# Nanobody variants against a LytTR family regulator

The target was a LytTR family transcriptional regulator from Bacillota, possibly a single domain of the protein. Its site spanned strands, helices and the chain's C-terminal tail, mixing hydrophobic and charged side chains.

Target sequence: MIKVKNKLNETVMISADNILFIEKQKKISLVYTSNRIGKTYKTLYELEAKLGDNFLRVHNSFIVNLDKIRRIREVSRRSYEINFDGYDKAALMSRYKFEEHKHRFPLL

Starting nanobody: QVQLQESGGGLVQAGGSLRLSCTASGRTFSNYLIGWFRQAPGKEREFVATVSWDGIRTDYADSVKGRFTISRDNAKNTVYLQMNSLKPEDTAVYYCAAGMFLRPREEEGYDYWGQGTQVTVSS

Predicted starting complex, target first:
């Protein structure tokens, strides 16, 4: 469970199993699920320490849930786009993070 | 950025065997999973087999399980499709494709495609 603020600035708990990905925007982290976005002042570094092994830091600005990934696509020589089932916003992955962690991506 | 070339196709009698090769040019072949697809005359292209970038994980269409084996040799930038117990229904143009795709049965996730090699299985 991750404590976040909803769009009404109310404190809510988000189950890690519902998280698609997390994006850093300036001083806040946005927690994306299929039906809501939460925000927190916790850094991606702090969030990494709280999240389970199925979460991976793939970019300076992104943590993704490996169990929710639909597709990875190379979008430039230095970056990859990660898409999630039923969701139109993508996360980005750096080439360095891809090379470091490519053995962890599910390939079925 | 990756160029793929199939080879090894040909004419074979039912029950026979063929081995297809897919050779890549490019320095990052080992970053891609490779899939084989096939298209028979008048039919849509269909998934055949896929192998992960490290060669450890594979998947097969039900119609070819137990008869076809996919493998790769990253030192030679080559993927092989060993096709045994061939049937007339296996007659098609076979394409290799490369991508970084978590749903390897779907052709839309493969970024690079070869030109195809014809396999004809006579009865």
């Amino acid at each position: 469970m991750i404590k976040v603020k909803n769009k009404l600035n109310e404190t809510v708990m988000i189950s890690a199993d519902n998280i698609l990905f997390i994006e850093k925007q300036k001083k806040i982290s946005l927690v994306y699920t299929s039906n809501r976005i939460g925000k927190t002042y916790k850094t991606l570094y702090e969030l990494e320490a709280k999240l389970g092994d199925n979460f991976l830091r793939v970019h300076n600005s992104f943590i993704v849930n490996l169990d929710k990934i639909r597709r990875i696509r190379e979008v430039s020589r230095r970056s990859y786009e990660i898409n999630f089932d039923g969701y139109d916003k993508a996360a980005l992955m750096s080439r360095y993070k891809f090379e470091e962690h490519k053995h962890r991506f599910p390939l079925l | 950025q990756v160029q793929l070339q199939e080879s090894g196709g040909g004419l074979v009698q039912a029950g026979g065997s063929l081995r297809l090769s897919c050779t890549a040019s490019g320095r990052t072949f080992s970053n891609y999973l490779i899939g084989w697809f096939r298209q028979a005359p008048g039919k849509e292209r269909e998934f055949v087999a896929t192998v992960s970038w490290d060669g450890i994980r594979t998947d097969y269409a039900d119609s070819v399980k137990g008869r076809f084996t996919i493998s790769r040799d990253n030192a030679k930038n080559t993927v092989y499709l060993q096709m045994n117990s061939l049937k007339p229904e296996d007659t098609a143009v076979y394409y290799c494709a490369a991508g970084m795709f978590l749903r390897p049965r779907e052709e839309e996730g493969y970024d690079y495609w070869g030109q195809g090699t014809q396999v004809t299985v006579s009865s």

Numbering is sequential along each chain, not by an antibody scheme. All structures and binding effects here were computed, not measured.

Initially, the binder's CDR1 hydrogen-bonded to target Glu74, Glu99 and Lys102, and CDR2 rested against target Leu107. CDR3 covered a hydrophobic patch including target Ile72, Tyr80 and Phe98 and formed a salt bridge with Asp85. Each variant was compared with the template, the best design up to that point.

## G109L

G109L in CDR3 ranked better and became the template. Glycine had made no lasting contact, whereas leucine packed against target Arg70 and Arg71, with a backbone hydrogen bond to Arg71. The aliphatic stems of arginines can support a hydrophobic neighbor, which probably helped. Binder Phe101 also moved from target Arg71 onto Ile72, Phe98 and Phe105.

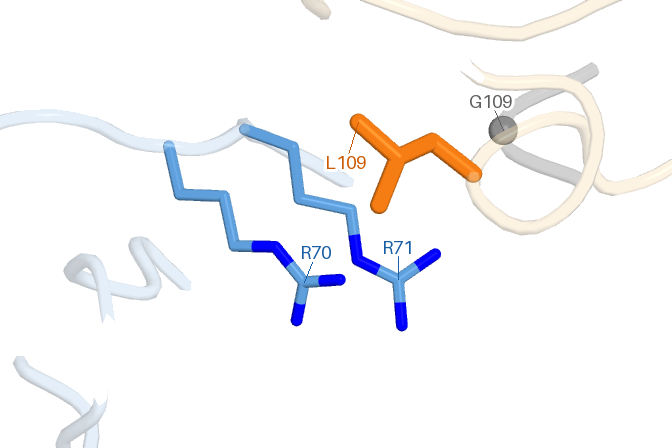
G109L beside target Arg70 and Arg71, with the old side chain gray, the new one orange and target residues blue. Each close-up shows one of several predicted models, with close polar atoms joined by dashes; only those that persist from model to model count as bonds in the text.

## L109Y

L109Y was computed to be strongly unfavorable. Leucine had fitted against target Arg70 and Arg71, but the tyrosine variant could not be placed reliably. A long, rigid ring may have been too bulky there.

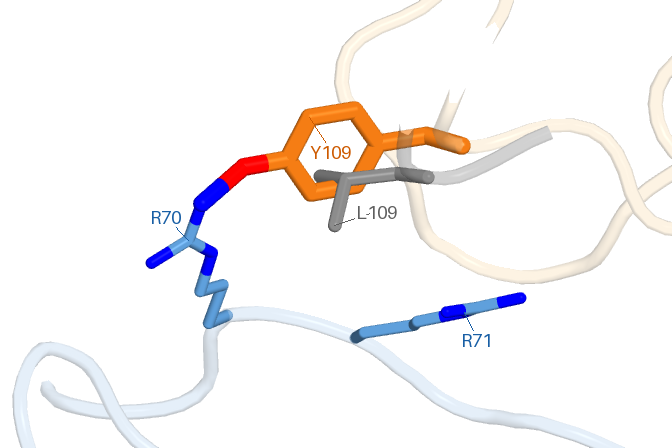
L109Y with target Arg70 and Arg71.

## S52N and F101L

Together, S52N and F101L ranked worse. In CDR2, asparagine added target Leu107 to serine's contact with Leu108. In CDR3, phenylalanine had packed against the target's hydrophobic patch and paired backbones with Ile72, while leucine only grazed Arg70. That loss may have mattered, although neither replacement was tested alone.

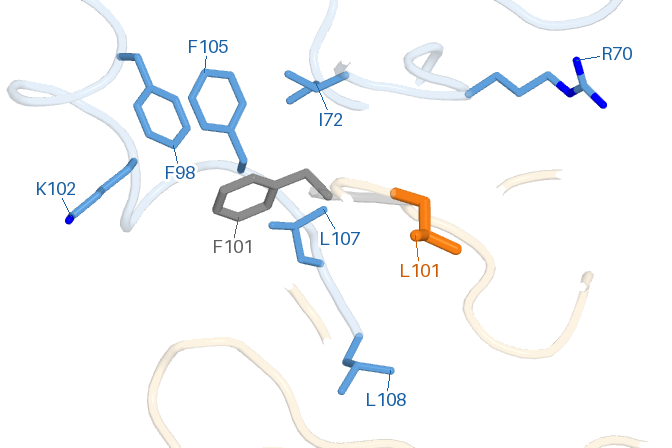
F101L among target Arg70, Ile72, Phe98, Phe105 and Leu107.

## L102I and P104V

The CDR3 pair L102I and P104V was expected to give a weaker binder. Isoleucine kept leucine's backbone hydrogen bond with target Leu108, but valine lost proline's packing on that residue, and binder Arg57 lost its own. Proline's ring may have helped shape the loop around the target's tail.

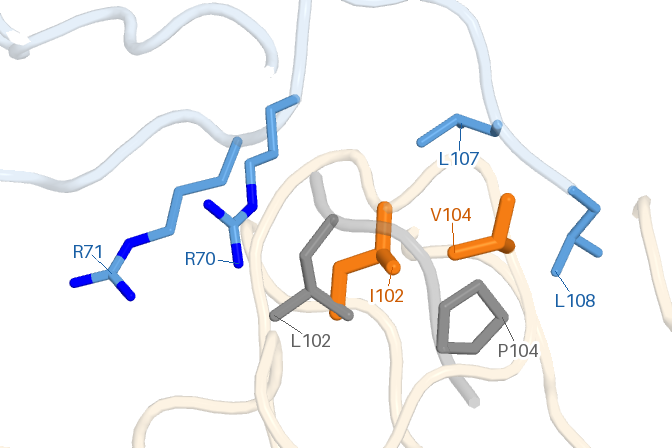
L102I and P104V near target Leu107 and Leu108.

## N31W and L102F

Combining N31W with L102F ranked far worse, leaving no dependable model of the complex. Asn31 in CDR1 had touched target Phe98 and hydrogen-bonded to Lys102, while binder Leu102 had paired backbones with target Leu108. Either large aromatic side chain might have crowded the interface.

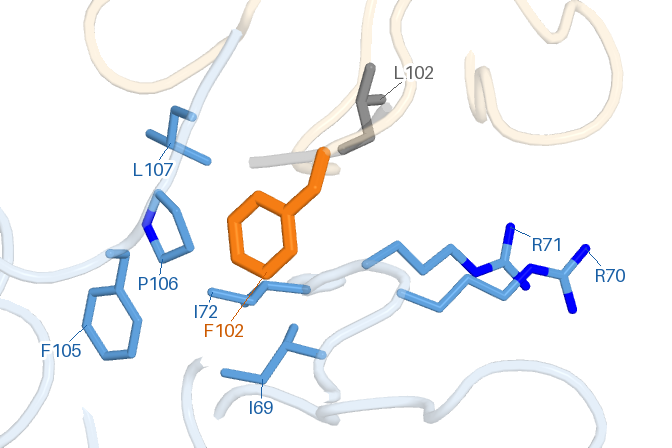
L102F near target Ile69, Arg70, Phe105 and Pro106.

## L33A and F101L

L33A with F101L was computed to be favorable, and both were carried forward. Alanine in CDR1 preserved the contact with target Leu108. Leu101 gave up phenylalanine's contacts around target Ile72 for a backbone hydrogen bond with Leu108, and binder Leu102 gained packing on target Pro106 and Leu107. Since F101L had also appeared in a poorer variant, its effect probably depended on context; the smaller Ala33 may have let CDR3 settle differently.

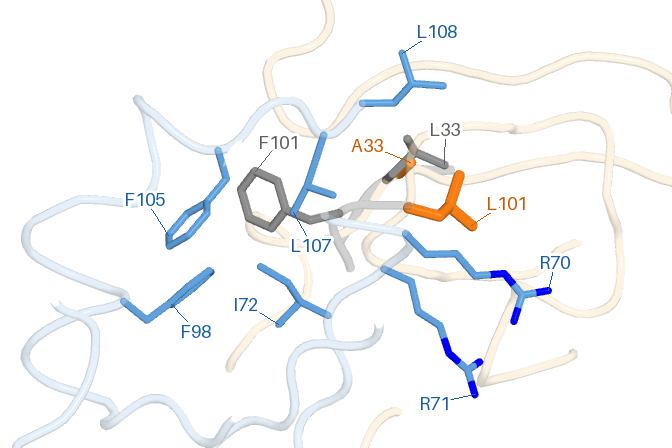
L33A and F101L with target Ile72, Phe98, Leu107 and Leu108.

## A33I and L102R

A33I plus L102R ranked about the same, so the template stood. Isoleucine touched target Leu107 as well as Leu108. Arginine traded leucine's packing on target Ile69, Pro106 and Leu107 for hydrogen bonds to the backbone of Leu66, Asp67, Ile69 and Arg70. Binder Tyr32 lost its hydrogen bond to target Glu74, and gains and losses may have canceled.

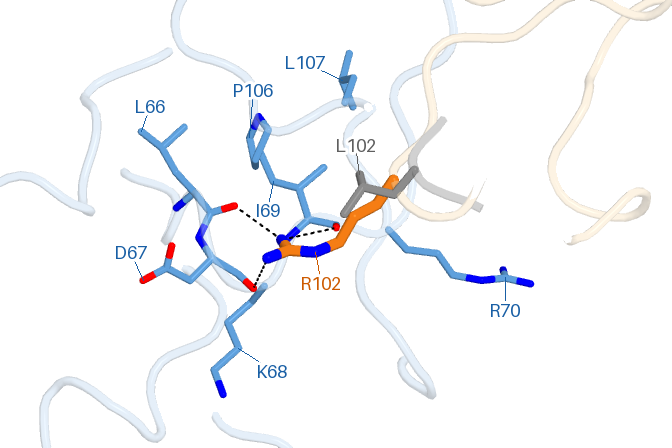
L102R beside target Leu66, Asp67, Ile69 and Arg70.

## Y32W

Y32W in CDR1 was expected to be a much weaker binder. Tyrosine had hydrogen-bonded to target Glu74, which tryptophan scarcely reached, and new contacts from binder Ser30 and Trp53 to target Lys102 did not compensate. Because that bond had vanished in the preceding variant without a net penalty, tryptophan's bulk may also have mattered.

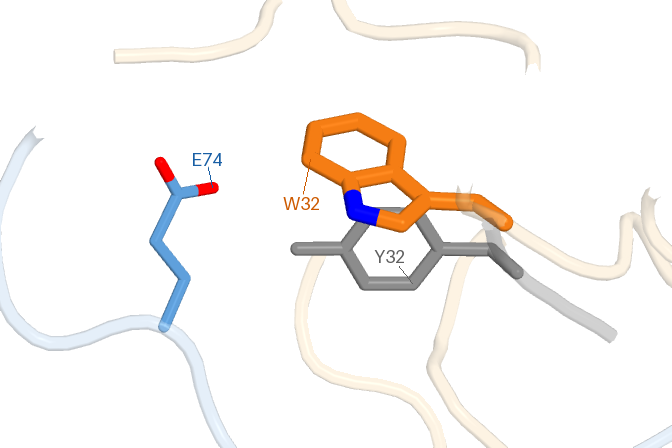
Y32W next to target Glu74.

## L102P and P104I

L102P with P104I ranked far worse, and the binding arrangement became uncertain. Binder Leu102 had packed on target Ile69, Pro106 and Leu107, and Pro104 on Leu108. Proline restricts the backbone and lacks an amide hydrogen, so relocating it could have distorted CDR3.

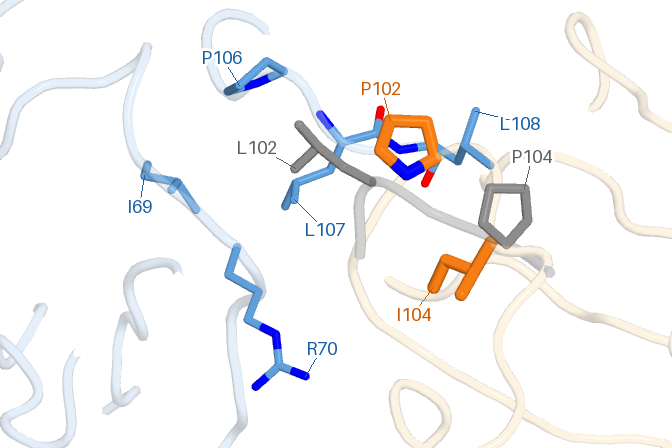
L102P and P104I laid onto the template's pose, near target Ile69, Pro106, Leu107 and Leu108.

## L101Y and Y112Q

The CDR3 replacements L101Y and Y112Q were computed to be unfavorable. Tyrosine packed on target Ile72, Phe105 and Leu108 but lacked leucine's backbone bond to Leu108, and binder Leu102 left target Leu107. Glutamine lost Tyr112's marginal contact with target Glu74. The added packing possibly came at the expense of the loop's fit along the tail.

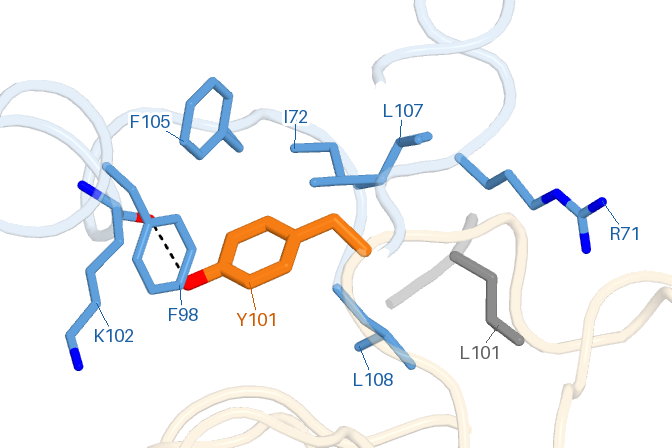
L101Y among target Ile72, Phe105 and Leu108.

## S52D and L101Y

Pairing S52D with L101Y ranked much worse and produced no reliable placement. Both original residues had engaged target Leu108, Ser52 by packing and Leu101 through its backbone. A charge beside that hydrophobic residue could have been costly, though the tyrosine may share responsibility.

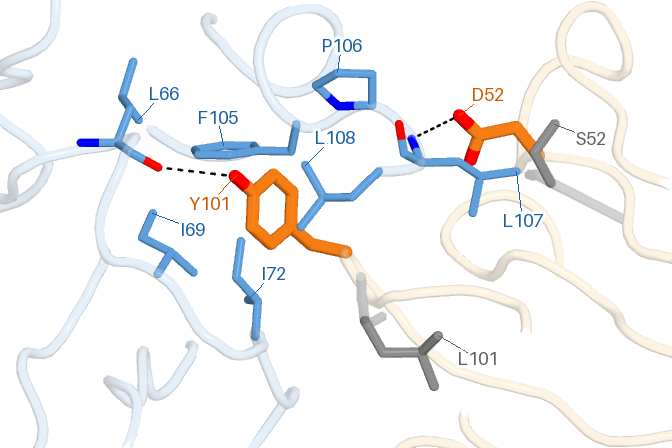
S52D and L101Y near target Phe105, Leu107 and Leu108.

## E108W

E108W in CDR3 was computed to be highly unfavorable. Both glutamate and tryptophan only brushed target Arg70 and Arg71, so direct contacts did not explain the drop. Glutamate's negative charge may have suited these basic surroundings even at a distance.

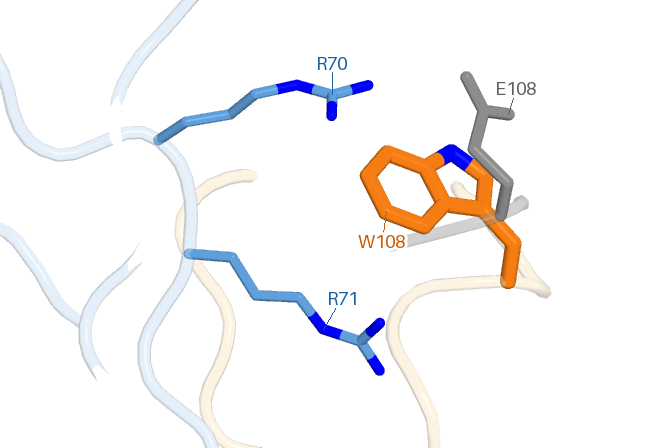
E108W beside target Arg70 and Arg71.

## R27Y and V or L at position 102: L102V

R27Y with L102V was expected to be a stronger binder and became the template. In CDR1, tyrosine removed a positive charge near target Arg77 and Arg95, plausibly easing repulsion. Valine kept leucine's contact with target Pro106 and exchanged Ile69 and Leu107 for packing and backbone pairing with Arg70. Binder Trp53 also gained contact with target Lys102. The replacements' contributions could not be separated.

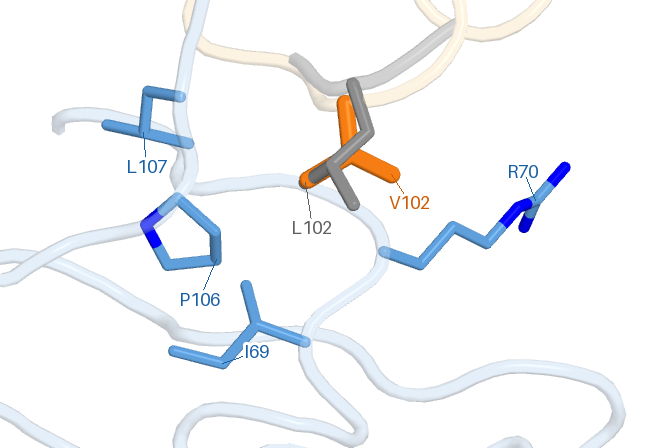
L102V with target Ile69, Arg70, Pro106 and Leu107.

## N31G and R103I

N31G and R103I together ranked far worse, with no trustworthy pose. Asn31 had contacted target Phe98 and Lys102, and binder Arg103, though close to target Arg70, had formed the salt bridge with Asp85. Neither new side chain could supply those polar interactions, a likely cause of the decline.

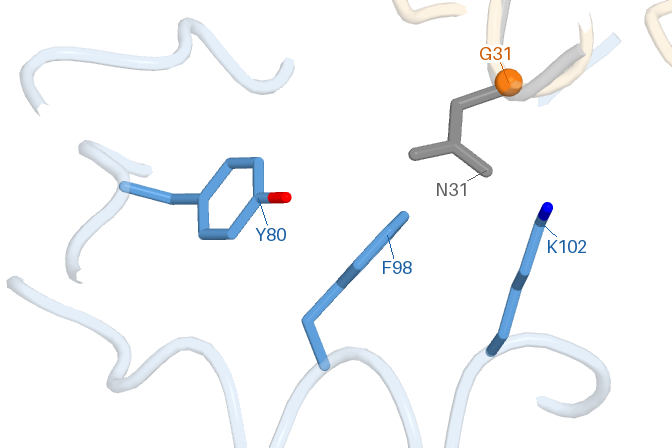
N31G laid onto the template's pose, near target Tyr80, Phe98 and Lys102.

## S52I and L109I

A much weaker binder was expected from S52I with L109I. Residue 52 shifted from target Leu108 to Leu107, and residue 109 from target Arg70 to Arg71. Binder Ala33 and Trp53 lost Leu108, and Arg57 lost its hydrogen bond to the target's Leu107 backbone. Branching close to the binder's backbone may have displaced the tail.

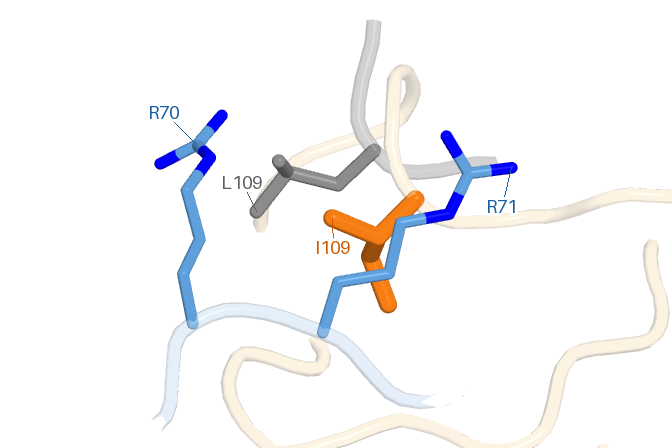
L109I against target Arg70 and Arg71.

## V102R and D111S

V102R with D111S ranked better, and both were retained. Arginine kept valine's backbone pairing with target Arg70 and packing on Pro106, adding hydrogen bonds to the Leu66 and Ile69 backbone, whose carbonyls suit a guanidinium group. Serine in CDR3 surrendered aspartate's salt bridge with target Arg71 and packing on Arg73, while the Tyr32 bond to target Glu74 and the Trp53 contact with target Lys102 disappeared. The new bonds may have outweighed these losses, but arginine was never tested alone.

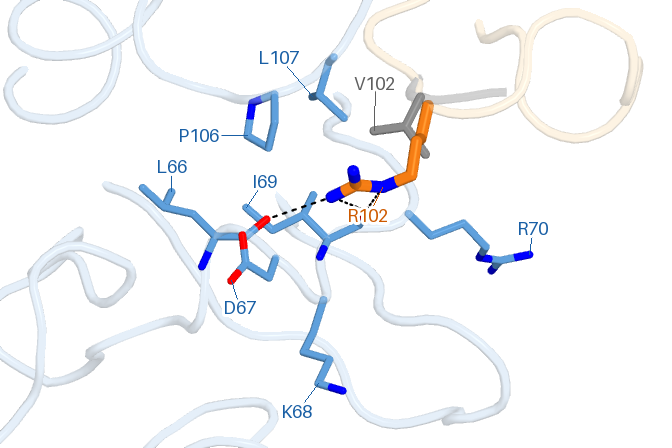
V102R beside target Leu66, Ile69, Arg70 and Pro106.

## The resulting design

The best design carried R27Y, L33A, F101L, L102R, G109L and D111S. It ranked far better than the start, with a confidently predicted interface.

Final nanobody: QVQLQESGGGLVQAGGSLRLSCTASGYTFSNYAIGWFRQAPGKEREFVATVSWDGIRTDYADSVKGRFTISRDNAKNTVYLQMNSLKPEDTAVYYCAAGMLRRPREEELYSYWGQGTQVTVSS

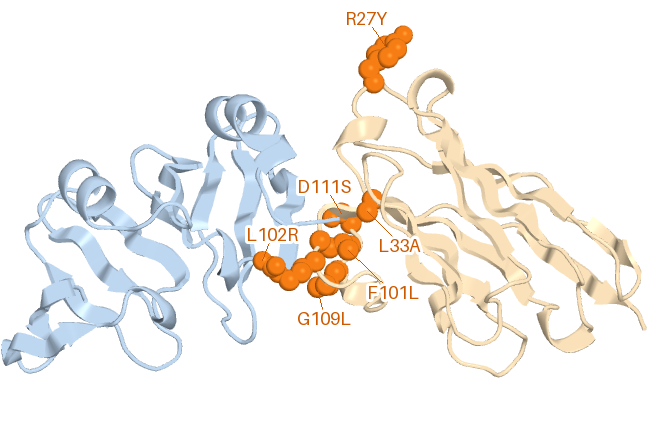
The final complex, with the target pale blue, the binder pale orange and side chains differing from the start as orange spheres.

## What the target wanted

The predictions favored a CDR3 that paired backbones with the target: Met100 with Ile72, Leu101 with Leu108, and Arg102 with Arg70. Hydrophobic Met100 covered target Ile72, Tyr80 and Phe98, while binder Arg102 offered donors to exposed backbone and Arg103 met target Asp85. Leucine at 109, against target Arg70 and Arg71, was the only gain isolated by a single replacement.

Around target Leu108, the predictions favored small Ala33 and Ser52 alongside Trp53, Arg57 and Pro104. They also favored polar Asn31 facing target Lys102 and, tentatively, a neutral residue at 27 near the target's arginines.

The clearest replacements to avoid were tryptophan at 32 or 108 and tyrosine at 109. On evidence from paired replacements only, the predictions also disfavored enlarging Ser52, placing tyrosine at 101, or replacing Asn31, Arg103 or Pro104.